# Side-chain choices in a minibinder for a transcobalamin-like domain

A protein surface that mixes aromatic rings, acidic side chains and exposed backbone poses several chemical problems at once. A partner must cover the nonpolar groups, accommodate the charges and replace the hydrogen bonds that buried polar atoms once made with water. An 83-residue helical minibinder faced such a site on a transcobalamin-like C-terminal domain-containing protein from Bacillota. All structures and binding outcomes described here were computed, and none was measured.

Target sequence: MSIVGDEEHGTILAATEVEVEKGDSVLDLLKRITRGNKVQMEFSGAKGFAYVEGIDNLYEFDRGAESGWMYRVNGEFPSKSAGAYTVTPGDTIEWLYTLDLGKDLGAKAP

Starting binder sequence: SLPAFLEQLSNLDMLFIRSSKRAVKEIREALERAREDGSPEEIADLERELAEVRERFHDFLRNVLGLSLESEEGQFYLDLVFN

Here is the predicted structure of the unmutated complex.
Amino acid sequence: MSIVGDEEHGTILAATEVEVEKGDSVLDLLKRITRGNKVQMEFSGAKGFAYVEGIDNLYEFDRGAESGWMYRVNGEFPSKSAGAYTVTPGDTIEWLYTLDLGKDLGAKAP
Amino acid sequence: SLPAFLEQLSNLDMLFIRSSKRAVKEIREALERAREDGSPEEIADLERELAEVRERFHDFLRNVLGLSLESEEGQFYLDLVFN
Repeated sequence: MSIVGDEEHGTILAATEVEVEKGDSVLDLLKRITRGNKVQMEFSGAKGFAYVEGIDNLYEFDRGAESGWMYRVNGEFPSKSAGAYTVTPGDTIEWLYTLDLGKDLGAKAP
Repeated sequence: SLPAFLEQLSNLDMLFIRSSKRAVKEIREALERAREDGSPEEIADLERELAEVRERFHDFLRNVLGLSLESEEGQFYLDLVFN
């Protein structure tokens, strides 16, 4: 799992292996890796409604109304919240800060 | 408890809704200031921006979520963002 912020924050966590436990969600891995590396993280909601608001004191809307955190699994942006995505061992997970609702990351923006 | 239809939103859908709500709030605050101390051109620009945000959100509900604006679900999202 890696975590890349905006230009100011840069790479917050370089690609790091995380042990996957049975039934782990993307959010479960994020909680574990941020705690283990002393990276601040805040989220709200539960399971299928969970939303990551901030990582390393970089929050949604800190860079305009279209800015915030997104996650990508194996190069694709899932149709699920991070709390609902069950991880398979070998999955590559990236947390990325968008400035424009994912357009800068190659996501299909609404 | 939260309505069940909320549990099926993608991360990008949630970001878009939250982004729209923030944009509406910021534009309305800027309008309040512009109506006290701004120019007519500034007010017109801000009103145009708000209309664009509203239209984009209506399109999102209809085309991305597949919701009628008159539906219970559509009205929930409209209230969340604009009220």

In the starting model, the binder's second helix lay across strands and loops of the target, flanked by contacts from the first and third helices. Each mutant was made from, and compared with, the current lead, meaning the best design so far. The starting binder held that place first.

## Glycine in place of Ala4, alanine in place of Leu15

The predicted affinity of the mutant with Gly4 and Ala15 sank far below that of the current lead. Leu15, on the binder's second helix, had rested against target Tyr51, Phe61, Gly68 and Leu101, whereas Ala4, on the first, had no steady contact. The mutant could not be placed reliably on the target. Alanine probably left a nonpolar hollow unfilled, although glycine may also have loosened the first helix.

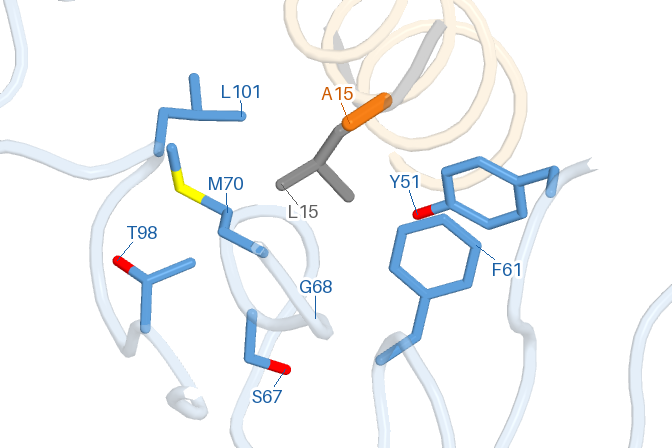
Alanine in place of Leu15 is laid onto the earlier pose, with the old side chain gray, the new one orange and target residues, including Tyr51, Phe61 and Leu101, blue. In every panel, a dashed line is a polar contact in that particular model; some don't hold up in repeat predictions, and the text doesn't count them.

## Tyrosine in place of Leu9, isoleucine in place of Arg18

Once Tyr9 and Ile18 were introduced, the binder was predicted to bind more loosely. Its loop residue Leu9 had only grazed target Ser79, Lys80 and Ser81. Arg18, on its second helix, had formed salt bridges with target Glu53 and Glu60 while lying against Tyr51 and Phe61. No dependable complex emerged. Losing the positive charge was a plausible cause, but the bulkier loop residue could have contributed.

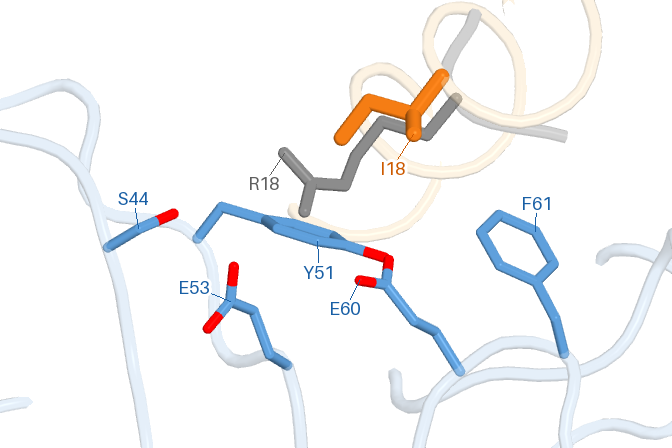
Isoleucine in place of Arg18 is shown with target Ser44, Tyr51, Glu53, Glu60 and Phe61.

## Threonine in place of Asn11, alanine in place of Leu15

In comparison with the current lead, the binder carrying Thr11 and Ala15 showed a large loss of predicted affinity. Asn11, at the start of its second helix, had hydrogen-bonded to the backbone of target Trp69 and touched Tyr71. The mutant's position was uncertain. Threonine may have been too short to keep that bond, but its effect could not be separated from the loss of leucine.

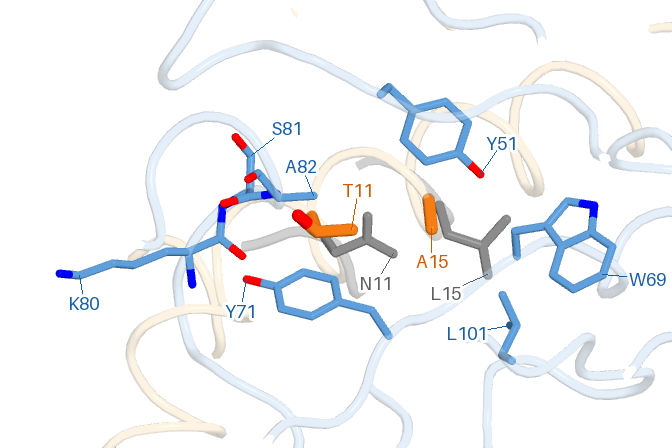
Threonine in place of Asn11 and alanine in place of Leu15 are laid onto the earlier pose near target Tyr51, Trp69, Tyr71 and Leu101.

## Alanine in place of both Leu15 and Glu26

Calculations for Ala15 with Ala26 gave much weaker binding and no trustworthy arrangement of the chains. Glu26, farther along the binder's second helix, had made no consistent contact with the target. The shortened side chain at position 15 was therefore the likelier cause.

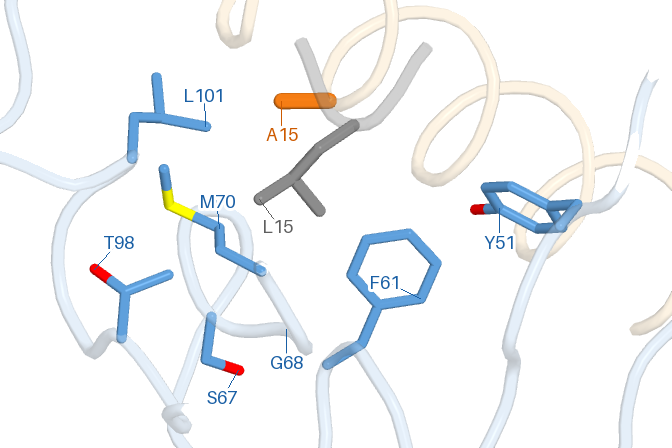
Alanine in place of Leu15 appears among target Tyr51, Phe61, Gly68, Met70 and Leu101.

## Proline in place of Arg22

With Pro22, the binder was predicted to grip the target less well. Its Arg22 had leaned on target Phe61, and the mutant's contacts could not be assigned. Proline lacks the amide hydrogen needed for helical hydrogen bonding, so it may have distorted the second helix as well as removing that packing.

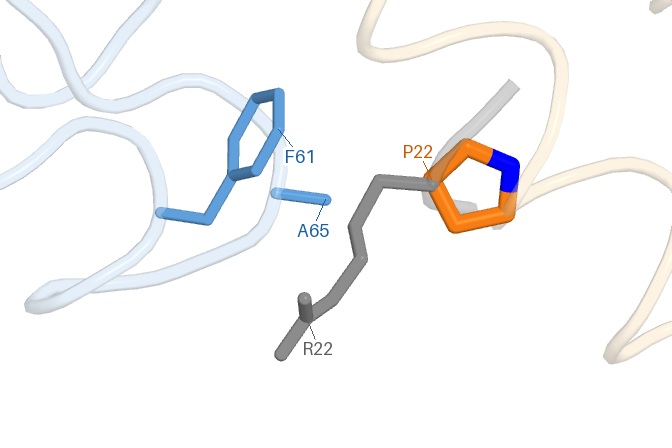
Proline in place of Arg22 is shown beside target Phe61 and Ala65.

## Isoleucine in place of Leu15, methionine in place of Arg18

With Ile15 and Met18, the binder was expected to bind far less tightly. Both original residues had lain against target Tyr51 and Phe61, and the mutant yielded no convincing complex. Isoleucine matches leucine in size but branches nearer the backbone, while methionine is long but cannot form salt bridges. Altered shape, lost charge or both could have been responsible.

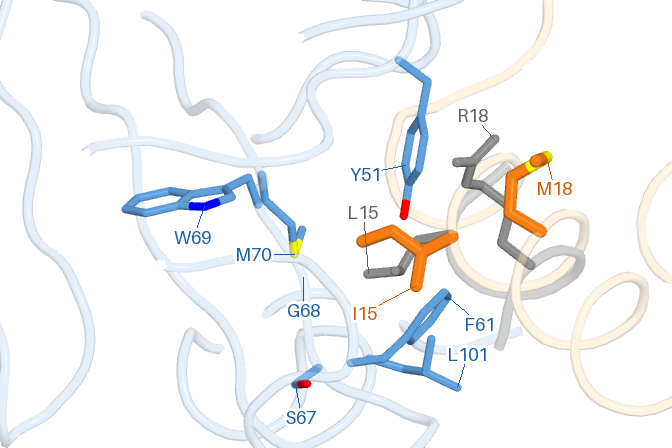
Isoleucine in place of Leu15 and methionine in place of Arg18 appear with target Tyr51, Phe61, Met70 and Leu101.

## Methionine in place of Leu9, alanine in place of Leu15

The computed affinity of the mutant with Met9 and Ala15 fell far below that of the current lead, and its placement was unresolved. Binder Leu9 had only skimmed the target. Ala15 had now accompanied a large loss alongside several unrelated mutations, which pointed to missing leucine packing as the shared cause.

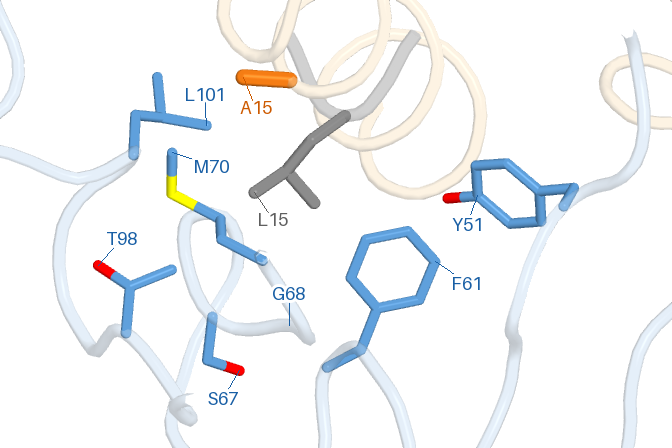
Alanine in place of Leu15 is drawn with target Tyr51, Phe61, Gly68 and Leu101.

## Proline in place of Leu12, lysine in place of Ser19

Once it carried Pro12 and Lys19, the modelled binder held the target more loosely. On its second helix, Leu12 had contacted target Met70, Leu101 and Pro110, while Ser19 had touched target Phe61 and hydrogen-bonded to the backbone of Ala65. Without a reliable mutant structure, disturbed nonpolar packing and crowding by lysine both remained possible explanations.

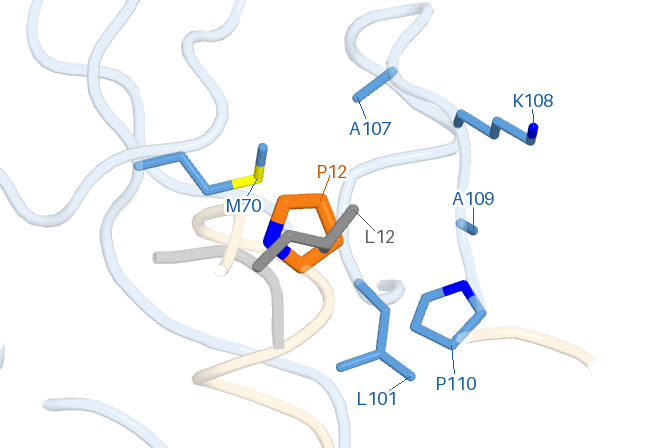
Proline in place of Leu12 is shown near target Met70, Leu101 and Pro110.

## Glutamine in place of Ser10

Relative to the current lead, the binder carrying Gln10 showed a steep drop in predicted affinity. Its Ser10 had sat against target Ser79, in the loop leading into the second helix. The mutant's binding geometry was uncertain, but this single mutation suggested that the loop needed a small residue, either to fit against the target or to keep its own shape.

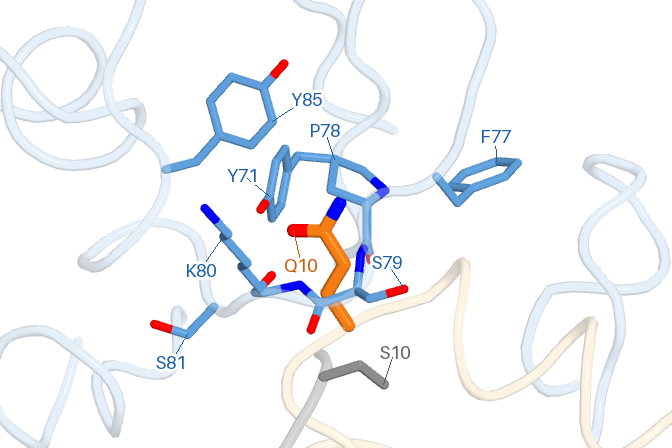
Glutamine in place of Ser10 is laid onto the earlier pose near target Tyr71, Pro78, Ser79 and Lys80.

## Methionine in place of Leu6, tryptophan in place of Ala23

For Met6 with Trp23, the computed result was tighter binding, and this mutant became the current lead. Met6, on the binder's first helix, kept leucine's contact with target Phe49. On the second helix, Trp23 reached target Ala65, whereas alanine had made no steady contact. Binder Arg22 also gained contact with Ala65, and binder Leu15 exchanged target Gly68 for Met70. The broad indole ring may have extended the interface, although neither mutation was tested alone.

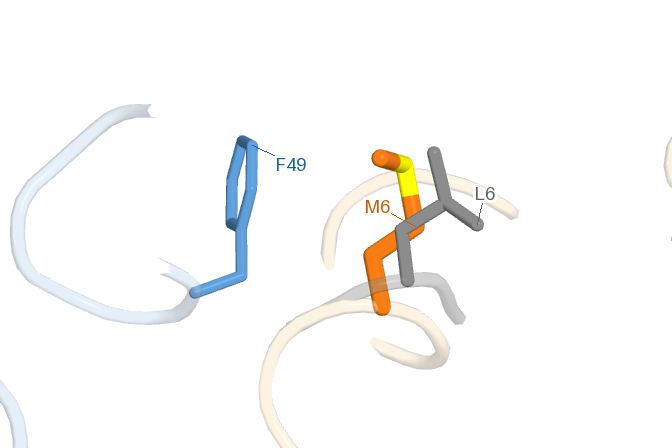
Methionine in place of Leu6 is shown beside target Phe49.

## Aspartate in place of Ser19, isoleucine in place of Phe60

With Asp19 and Ile60, the binder's predicted grip was far worse. Its Ser19 had hydrogen-bonded to the backbone of target Ala65, and its Phe60, on the third helix, had covered target Pro110. No credible docking arrangement resulted. Aspartate may have lost the bond and brought negative charge near target Glu66, while isoleucine may have covered the proline less well.

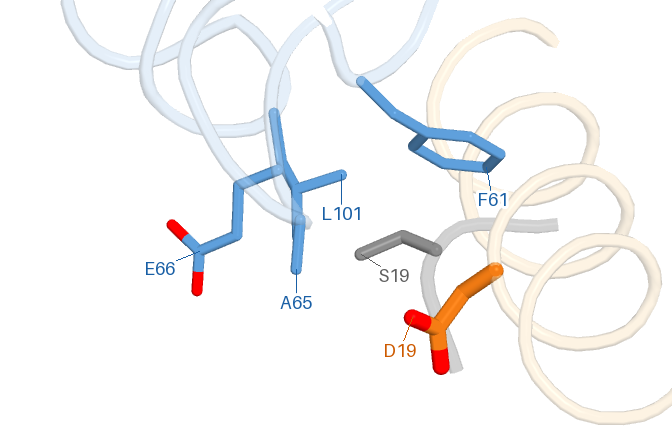
Aspartate in place of Ser19 appears with target Phe61, Ala65, Glu66 and Leu101.

## Glutamine in place of Arg18

With Gln18, the binder was expected to bind much less tightly. In the current lead, Arg18 had hydrogen-bonded to target Ser44, lain against Tyr51 and paired with Glu53 and Glu60. Although the mutant could not be positioned with confidence, the result implied that a shorter, neutral amide could not replace arginine at this acidic patch.

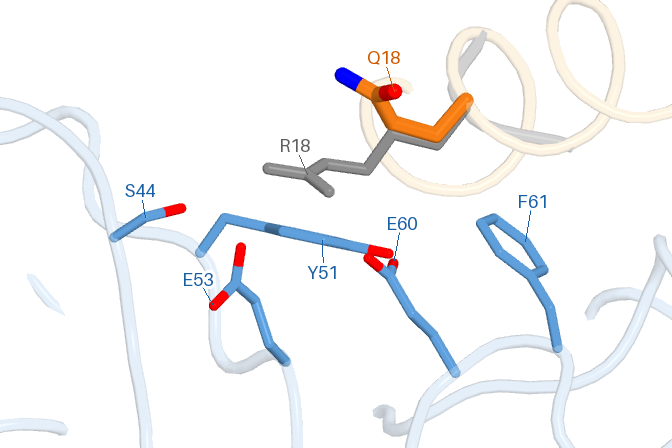
Glutamine in place of Arg18 is drawn with target Ser44, Tyr51, Glu53 and Glu60.

## Glutamine in place of Ser19

The Gln19 mutant's predicted affinity dropped far below that of the current lead. Yet glutamine kept the hydrogen bond to the backbone of target Ala65 and added packing against Phe61 and Ala65. Binder Leu15 left target Met70 and met Phe61, Ser67 and Gly68, while binder Arg22 lost Ala65. These contacts did not readily explain so large a loss, though the longer side chain may have altered how the helix sat.

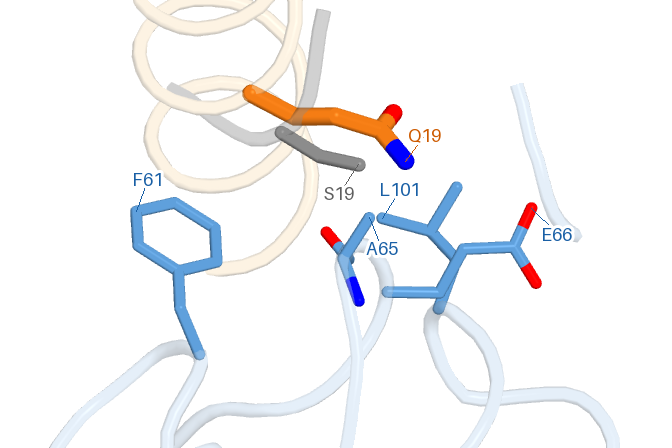
Glutamine in place of Ser19 is shown with target Phe61, Ala65, Glu66 and Leu101.

## Glutamine in place of Arg22, phenylalanine in place of Tyr77

Once Gln22 and Phe77 were introduced, the binder was predicted to bind more tightly, and both joined Met6 and Trp23 in the current lead. Gln22 retained arginine's contacts with target Phe61 and Ala65. Position 77, on the binder's fourth helix, had no steady target contact before or after. Elsewhere, binder Asn11, Met14 and Leu15 gained packing against target Tyr51, Ala50 and Gly68, respectively. The second helix may have settled more snugly, but neither mutation could be credited individually.

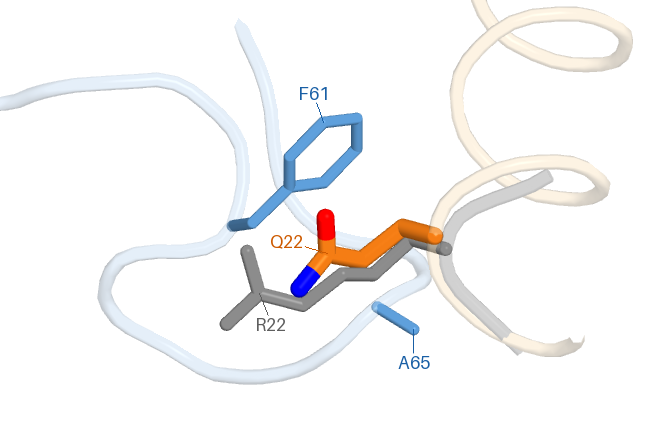
Glutamine in place of Arg22 appears beside target Phe61 and Ala65.

## Tryptophan in place of Arg18, glutamate in place of Gln22

Compared with the current lead, the binder carrying Trp18 and Glu22 showed a large loss of computed affinity. Tryptophan lay against target Tyr51 and Phe61 but lacked arginine's salt bridges and its hydrogen bond to Ser44. Glu22 still touched target Phe61 and Ala65, while binder Asn11 and Met14 lost their recently gained contacts. Removing a positive charge and adding a negative one probably suited this acidic surface poorly.

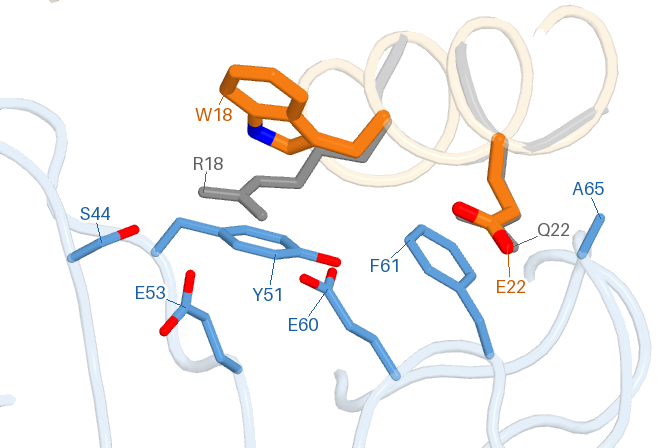
Tryptophan in place of Arg18 and glutamate in place of Gln22 are shown with target Tyr51, Glu53, Glu60, Phe61 and Ala65.

## Glycine in place of Leu15

The calculation for Gly15 gave much weaker binding. Leucine had nestled among target Tyr51, Gly68, Met70 and Leu101, whereas glycine merely brushed Tyr51 and Leu101. Binder Asn11 lost its bond to target Trp69, and binder Leu12 and Met14 lost target Leu101 and Ala50, respectively, although binder Ser19 gained Leu101. Leucine thus appeared both to fill space and to hold its neighbours in position, and glycine's flexibility may have added to the cost.

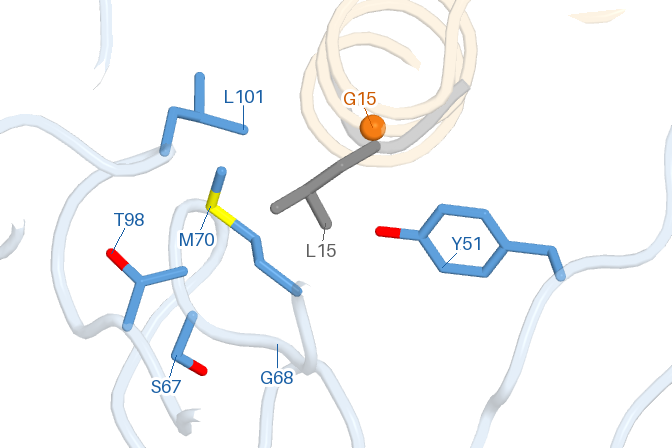
Glycine in place of Leu15 is drawn among target Tyr51, Gly68, Met70 and Leu101.

## Arginine in place of Glu49

With Arg49, the binder was predicted to grip the target better, and the mutation was kept. Neither residue at this third-helix position made steady contact with the target, so contacts did not explain the gain. Reducing the binder's negative charge may have eased long-range repulsion from the acidic target.

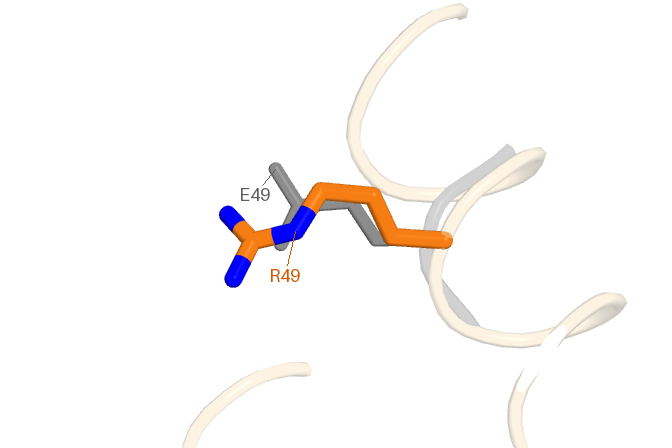
Arginine in place of Glu49 is shown with no target residue close enough to be drawn.

## The resulting binder and the demands of the site

The best design overall carried Met6, Gln22, Trp23, Arg49 and Phe77. Its predicted binding was far better than that of the starting binder, and its interface was modelled with confidence.

Final binder sequence: SLPAFMEQLSNLDMLFIRSSKQWVKEIREALERAREDGSPEEIADLERRLAEVRERFHDFLRNVLGLSLESEEGQFFLDLVFN

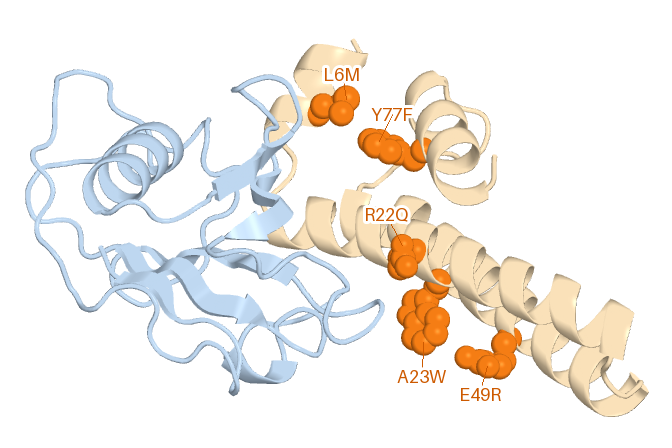
The whole final complex is shown with the target pale blue, the binder pale orange and the side chains that differ from the start as orange spheres.

The predictions favored an interface carried by the binder's second helix, with leucine at position 15 against target Tyr51 and Leu101, and arginine at position 18 paired with target Glu53 and Glu60. They also favored small serines at binder position 10, beside target Ser79, and position 19, bonded to the backbone of target Ala65. Binder Asn11 supplied another bond to the target backbone, and nonpolar Leu12, Met14, Phe16, Phe60 and Val64 provided surrounding packing, although none of these was varied alone.

At the binder's margins, the predictions favored Met6 together with Trp23, Gln22 together with Phe77, and arginine over glutamate at position 49. They argued against shrinking Leu15, removing the charge of Arg18, enlarging Ser10 or Ser19, and placing proline in the second helix. Less conclusively, they also disfavored new acidic side chains facing the target's glutamates.